The target is a bacterial HTH arsR-type domain-containing protein.

Target sequence: MLCELHADMCKIFSHPVRLRILGALRDGEECVKEIARKLGVGFGTVSPHLLMMKRRGVLLSRKDANRIYYRLAAPRMLEAFDLIRDILSERIRKQAQIVGGTRS

Starting binder sequence: GLSREELLEKARKLLRVTEAAFEEWIENMRRHAEEESDEDDDDEDDDGSASAAAADVFAFFISFMRLARLLIRYVEANS

The predicted pose of the binder on its target:
């Protein structure tokens, strides 16, 4: 049970569109139109991902007039992603140095 | 590359940041529920749907904390 829930969370963050949605919301909330524009994709591509992320507790929404705005439920989770990415990137760079010999 | 000390500091920071993000998540979900409770009463049937959502985010934070602890142990074991 916990392993299956863990795998499901990994799937949430393993899709390219959802990762880009997280990036688009890094600095605050955005309406669906602006998210789609920033990602360069259509509403039909973005909207199912936003709804799924909201249902899973990753995003929150609010209505303002005729628009729905999404925001990260916990913006600090992106800081955790960034730290992991930095750690992994340093290990990959170090490994590439070993394989490629001394870099120039 | 990162020194052993820099990697250890990043892993410890990862643990702290993940814990802070979890606290932030709890507070923001609680506040959001208070704001939404009077507007819309649609149902989310309680088939375990709400408990599944909480479990998903909980598993996310557990996984990140576990990864941070494993990194710390790995760095310490290789010294």
């Amino acid at each position: 049970m916990l392993c299956e829930l863990h795998a499901d969370m990994c799937k949430i963050f393993s899709h390219p569109v959802r990762l880009r949605i997280l990036g688009a919301l890094r600095d605050g909330e955005e309406c669906v139109k602006e998210i789609a524009r920033k990602l360069g994709v259509g509403f039909g591509t973005v909207s199912p991902h936003l709804l799924m992320m909201k249902r899973r507790g990753v995003l929150l929404s609010r209505k303002d007039a005729n628009r729905i705005y999404y925001r990260l439920a916990a913006p600090r989770m992106l800081e955790a992603f960034d730290l992991i990415r930095d750690i992994l990137s340093e290990r990959i760079r170090k490994q590439a140095q070993i394989v490629g010999g001394t870099r120039s | 590359g990162l020194s052993r000390e820099e990697l250890l500091e990043k892993a410890r920071k990862l643990l702290r940041v993940t814990e802070a993000a979890f606290e932030e998540w709890i507070e923001n979900m609680r506040r959001h529920a208070e704001e939404e409770s009077d507007e819309d009463d649609d149902d989310e049937d309680d088939d375990g749907s709400a408990s599944a959502a909480a479990a998903d985010v909980f598993a996310f934070f557990i996984s990140f904390m576990r990864l941070a602890r494993l990194l710390i142990r790995y760095v310490e074991a290789n010294s």

All structures and binding outcomes described here were computed, and none was measured in an experiment.

## Mutant 1: E24T + N28F + H32M + A53Y

In the binder's first helix, E24 lay against target A74 and R76 and hydrogen-bonded to the R76 backbone, N28 bonded to the backbone of target A73, and H32 rested on target L60. A53, in the second helix, only grazed target R55 and R56. The mutant ranked far worse than the starting design. It had no reliable bound position, so any explanation is tentative, but the shorter threonine and nonpolar phenylalanine probably could not maintain the backbone hydrogen bonds.

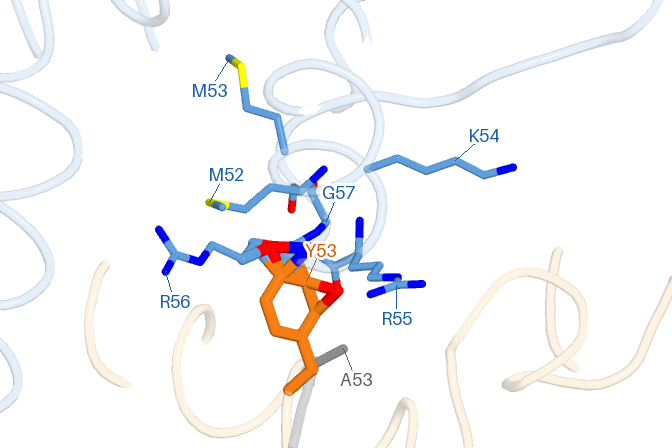
A53Y near target R55 and R56, with the old side chain gray, the new one orange and target residues blue. These views use one predicted model apiece and draw its polar contacts as dashes; the text goes by what most predictions agree on, which may be fewer bonds.

## Mutant 2: V17S + T18K + A21V + N28I

Along the first helix, V17 contacted target E79, A80 and L83, T18 brushed A80, A21 met R76, and N28 bonded to A73. Computed binding fell steeply from that of the start. No dependable arrangement emerged. Serine offered less nonpolar surface and isoleucine no side-chain hydrogen bond, and either could have contributed.

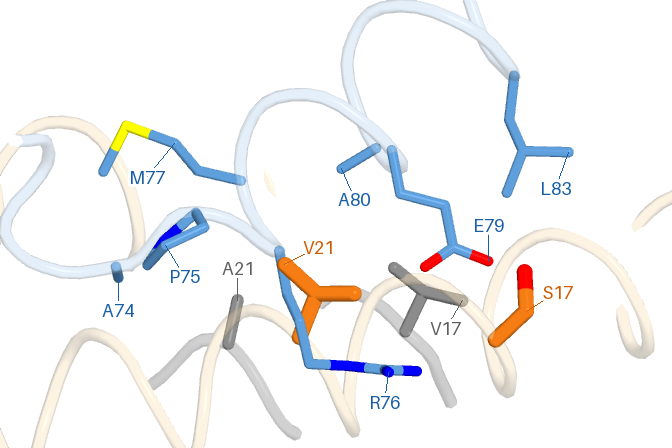
V17S and A21V near target R76, A80 and L83, with the mutant laid onto the earlier design's pose.

## Mutant 3: L7Y + V17I + T18A + D56S

Binder L7 skimmed target I87 and R91, while V17 and T18 faced the helix carrying target A80. In the binder's second helix, D56 formed a salt bridge with target R56. This was a poorer predicted binder than the start. Its placement was uncertain, although uncharged serine necessarily gave up the salt bridge.

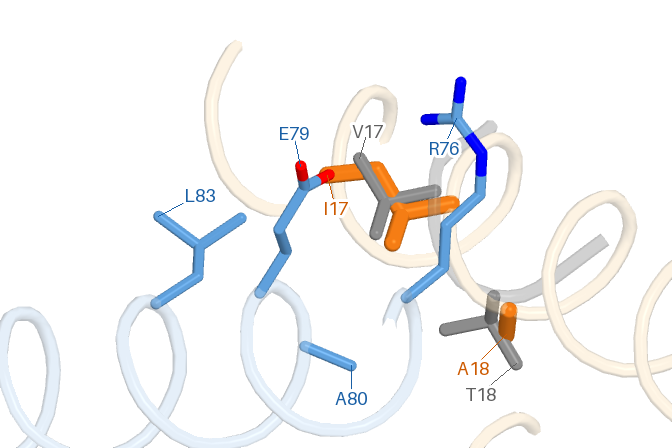
V17I and T18A beside target E79, A80 and L83.

## Mutant 4: L14N + V17I + E36D + D56N

Binder L14 sat against target A80, L83 and I84, a helical turn from V17. E36 had a marginal contact with target S61, and D56 paired with target R56. The result was a large predicted loss against the start, with no convincing complex. A polar asparagine at 14 probably suited that hydrophobic patch poorly, and the one at 56 lacked aspartate's charge.

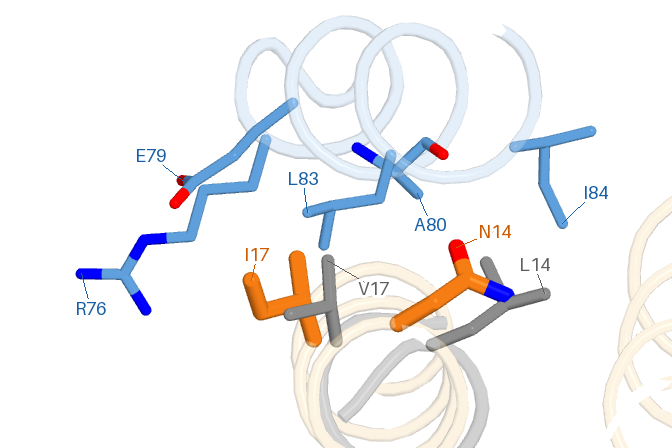
V17I and L14N near target A80, L83 and I84.

## Mutant 5: G1N + L14M + A21Q + F64L

Binder G1 had no lasting target contact. L14 and A21 lay along the target helix running from R76 to I84, and F64 reached from the binder's second helix to target A80, F81 and I84. The mutant ranked well below the start and could not be placed reliably. Positions 14 and 64 stayed hydrophobic, so shape may have mattered, as may the longer, polar side chain at 21.

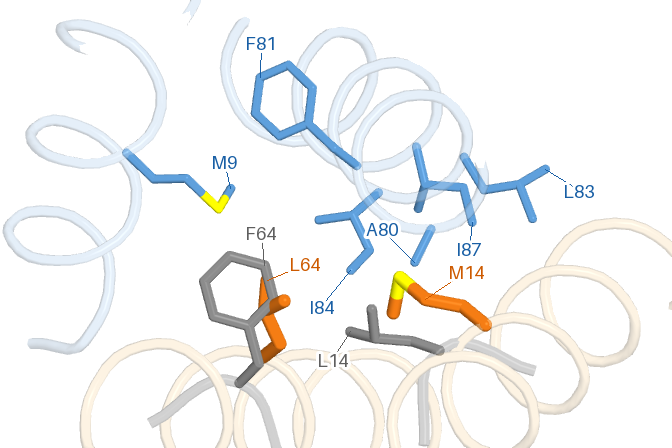
L14M and F64L near target A80, F81, L83 and I84.

## Mutant 6: L2M + F64M

Binder L2, in the N-terminal loop, leaned on target E90, and F64 covered target A80, F81 and I84. Computed binding went up, and this mutant replaced the start as the running best. M2 kept the E90 contact and added a hydrogen bond through its backbone. M64 touched A80 and I84 but not F81, and binder E24 stopped packing against target R76. Flexible methionines may have let the binder settle more comfortably, but neither change was tested alone.

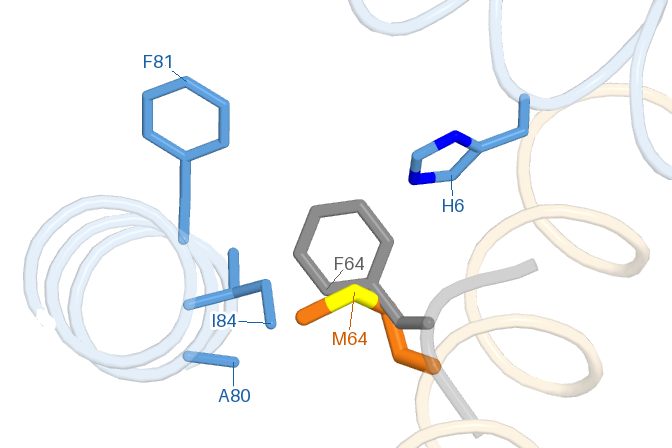
F64M beside target A80, F81 and I84.

## Mutant 7: V57M

In the running best, V57 of the second helix touched target G57 and V58. The mutant was a better predicted binder, and M57 was carried forward. Methionine kept G57 and traded V58 for target M9. Elsewhere, binder E24 packed against target P75 and R76 and binder D43 paired with target K54, while binder L67 left target I84. The gain belonged to this single change, probably because the longer, unbranched side chain reached hydrophobic surface that valine could not.

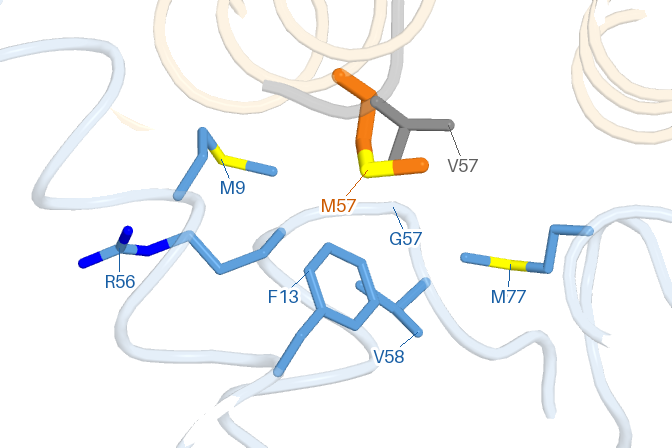
V57M among target M9, G57 and V58.

## Mutant 8: L14V + A20E + D46L + D56A

Binder L14 covered target A80, L83 and I84, and A20 touched target R76. D46, in the connecting loop, and D56 made only glancing contacts with target R55 and R56, respectively. The mutant ranked worse than the running best. E20 formed a salt bridge with R76 and A56 met target M9, but V14 no longer reached A80, L46 found no steady partner, and the bridge from binder D43 to K54 disappeared. The new charge pair apparently did not offset these losses.

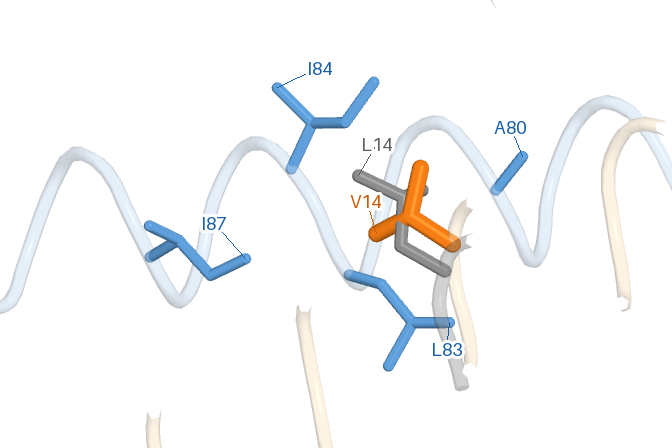
L14V facing target A80, L83 and I84.

## Mutant 9: A11H + N28Q

Both positions lay in the first helix, where A11 grazed target I87 and N28 bonded to the target A73 backbone. Computed binding dropped sharply. H11 packed against I87, but binder L7 lost that contact and M2 lost its hydrogen bond to target E90. Q28, longer by a methylene group, bonded to target R71 instead of A73. The larger side chains may have nudged the helix out of its preferred position.

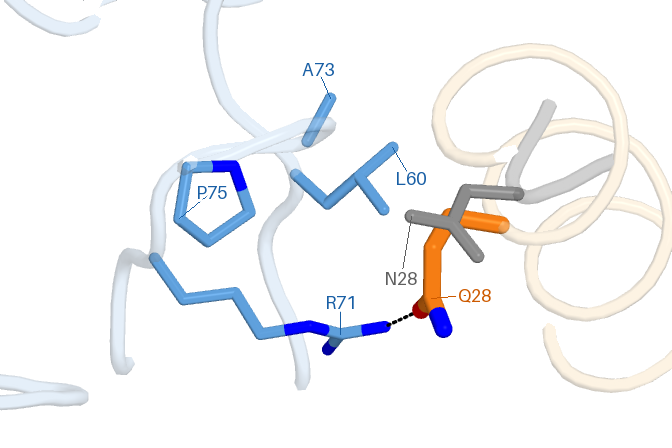
N28Q near target R71 and A73.

## Mutant 10: L14I + A21V + F61Y + L71F

Binder L14 occupied the patch around target L83, and A21 met target R76 and M77. In the second helix, F61 brushed target A74 and L71 rested on I87. This was a much poorer predicted binder than the running best. No trustworthy bound structure was available to explain it, though every change added bulk or branching near the backbone, which a close-fitting interface may tolerate badly.

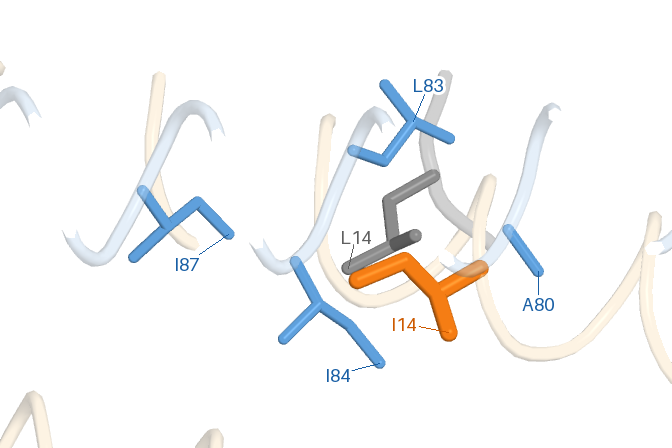
L14I near target A80, L83, I84 and I87.

## Mutant 11: L14F + N28G + M57L + M64E

Binder L14 and M64 both contacted target I84, N28 bonded to target A73, and M57 spanned target M9 and G57. A large predicted loss followed. F14 retained leucine's contacts, but G28 lost the hydrogen bond, L57 no longer reached M9, and E64 made no stable contact. The D43 bridge to target K54 also went. A carboxylate facing hydrophobic surface was a likely liability, though not the only one.

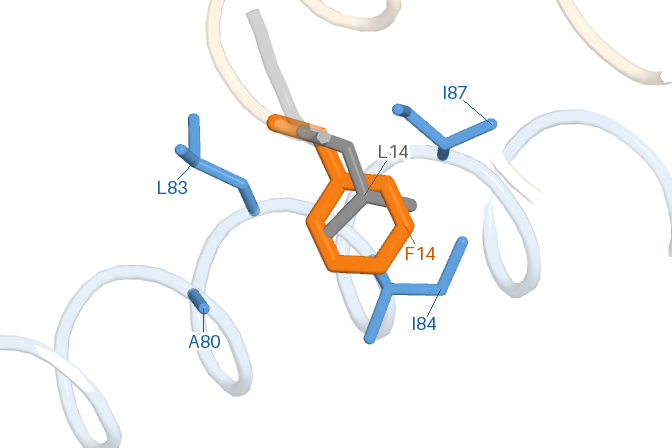
L14F against target A80, L83 and I84.

## Mutant 12: A20W + D43Y + A53Y + M64Y

Binder A20 touched target R76, D43 paired with K54, A53 lay on R56, and M64 contacted I84. The mutant ranked below the running best. W20 stayed on R76, Y43 exchanged the salt bridge for packing on target R55, Y53 covered R55 and R56, and Y64 spread over target M9, A80, F81 and I84. Binder E24 lost its packing on R76. The contacts did not clearly explain the result, but broader coverage was not sufficient.

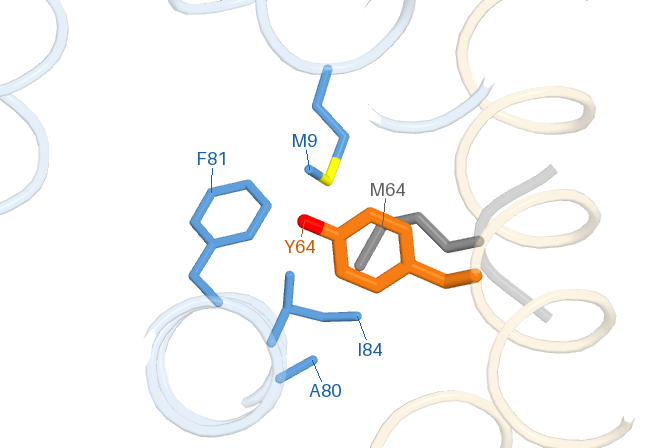
M64Y among target M9, A80, F81 and I84.

## Mutant 13: M2Y + A20E + A21I + D56W

Binder M2 engaged target E90, A20 and A21 faced target R76, and D56 skimmed target R56. Computed binding went down. Y2 kept the backbone bond to E90 and touched target D86, E20 paired with R76, I21 retained R76 and M77, and W56 reached target M9 and R56. However, binder V17 lost target A80 and L83, and E24 lost P75. The extra bulk may have lifted the middle of the first helix.

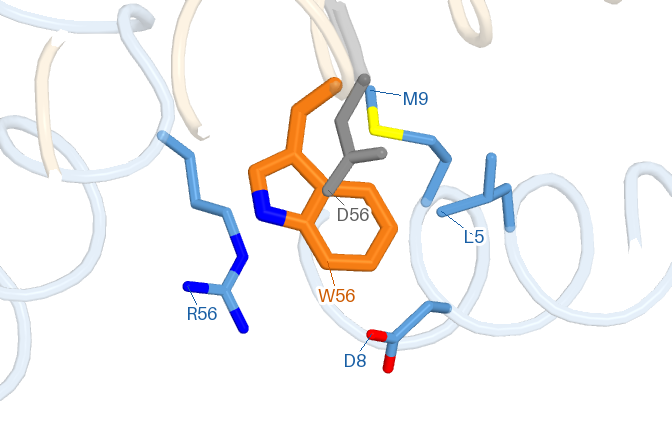
D56W near target M9 and R56.

## Mutant 14: G1S + K13R + F60L + L67F

Binder G1 brushed target E90 and R93, and K13 lay on target L83. In the second helix, F60 contacted target M9, F13 and F81, while L67 had no steady partner. This mutant ranked better and became the running best with all its changes.

S1 remained peripheral. R13 kept L83 and added a salt bridge to target E79, L60 kept phenylalanine's partners and added target D8, and F67 packed against target M1, L2, L5 and L88. Binder S63 also bonded to D8 and M64 reached L5, although E24 lost its R76 packing and D43 its salt bridge. Engaging the target's hydrophobic N-terminal region was a plausible source of the gain, but no change was isolated.

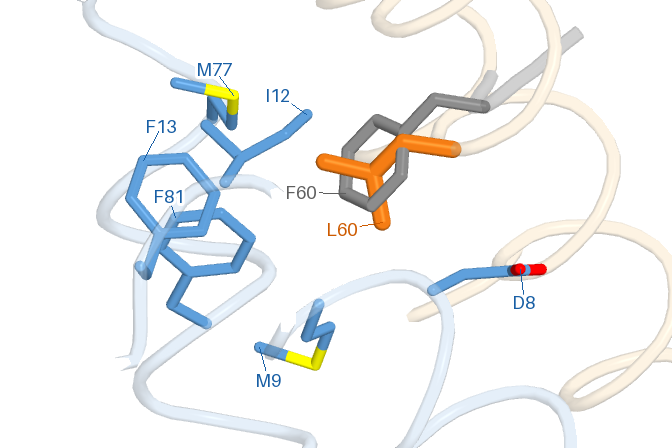
F60L among target D8, M9, F13 and F81.

## Mutant 15: V17Y

Binder V17 nestled against target E79, A80 and L83. Tyrosine made the design a poorer predicted binder than the running best. It kept E79 and L83 but lost A80. The new salt bridge from binder R13 disappeared, as did the contacts of E24 with target P75 and W25 with target A73. The ring was probably too large for this site and disturbed its neighbors along the helix.

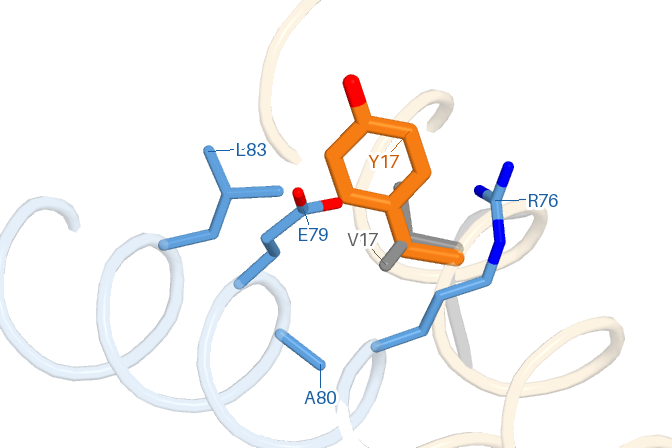
V17Y beside target E79, A80 and L83.

## Mutant 16: E24L + H32F

Binder E24 lay on target A74 and P75 and bonded to the R76 backbone, while H32 rested on target L60. The pair gave a predicted loss. L24 retained only A74, and F32 had no consistent contact. Binder W25 left target A73 and A74, and its hydrogen bond moved from the backbone of target G57 to that of R56. Leucine could not replace glutamate's hydrogen bond, which may have helped hold this region in place.

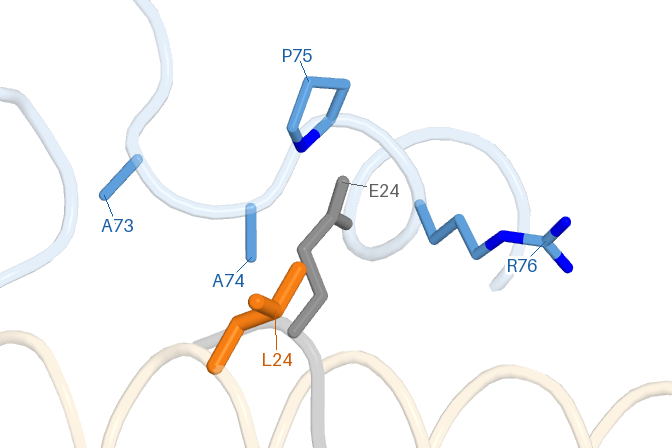
E24L near target A74, P75 and R76.

## Mutant 17: M2R + A21L

Binder M2 packed on and bonded to target E90, and A21 sat against target R76 and M77. The mutant ranked far below the running best. Despite its complementary charge, R2 made no lasting contact with E90. L21 added target A74, but binder E24 lost P75 and its bond to R76, and R13 lost its salt bridge. Leucine may have crowded a site better suited to alanine, compounding the loss at the N-terminus.

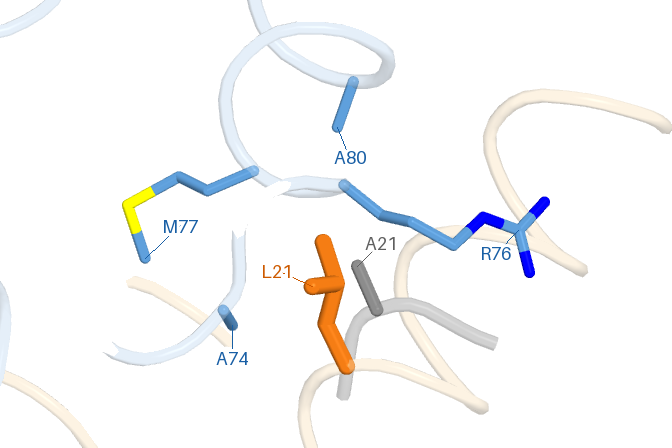
A21L near target A74, R76 and M77.

## Mutant 18: L14I + V17Q + W25L + M64N

Binder L14 and V17 lay around target A80 and L83. W25 packed on target A73 and A74 and bonded to the G57 backbone, and M64 touched target L5, F81 and I84. Computed binding went down a long way, and no credible complex was obtained. Polar amides at 17 and 64 probably matched the largely nonpolar surface poorly, and leucine lacked tryptophan's hydrogen-bond donor.

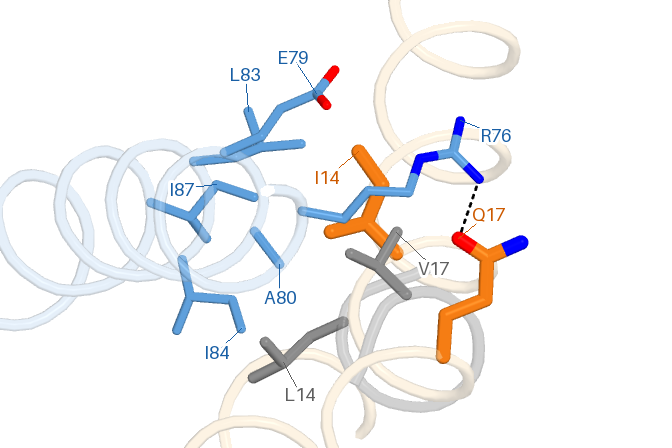
L14I and V17Q near target E79, A80, L83 and I84.

## What the target favors

The best design overall was mutant 14, carrying G1S + L2M + K13R + V57M + F60L + F64M + L67F. It ranked far better than the start and had a confidently predicted interface.

Final sequence: SMSREELLEKARRLLRVTEAAFEEWIENMRRHAEEESDEDDDDEDDDGSASAAAADMFALFISMMRFARLLIRYVEANS

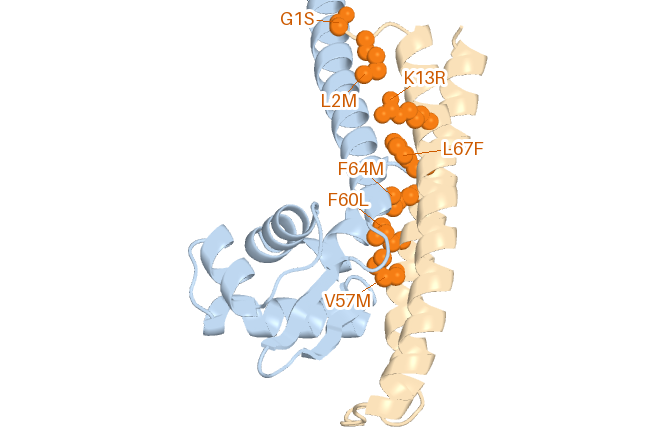
The final complex, with the target pale blue, the binder pale orange and side chains that differ from the start as orange spheres.

The predictions favored closely fitted nonpolar side chains along the target helix from R76 to I87: leucine at binder position 14, compact valine at 17 and alanine at 21. On the second helix, they favored methionine at 57 and 64, leucine at 60 and phenylalanine at 67, covering target F13, F81, I84 and the N-terminal region. Only the changes V57M and V17Y were tested alone, so the other preferences were inferred from combinations.

Around this core, the favored design kept E24, W25 and N28 hydrogen-bonded to the target backbone at R76, G57 and A73. Binder M2 held target E90, and binder K10, R13, E36 and D56 formed salt bridges with target D86, E79, K54 and R56, respectively.

The predictions argued against extra bulk at 17 and 21, polar or charged residues at 14 and 64, and replacing the side chains that bonded to the target backbone. Added aromatic contacts or a new salt bridge brought no predicted gain when accompanied by losses in the existing interface.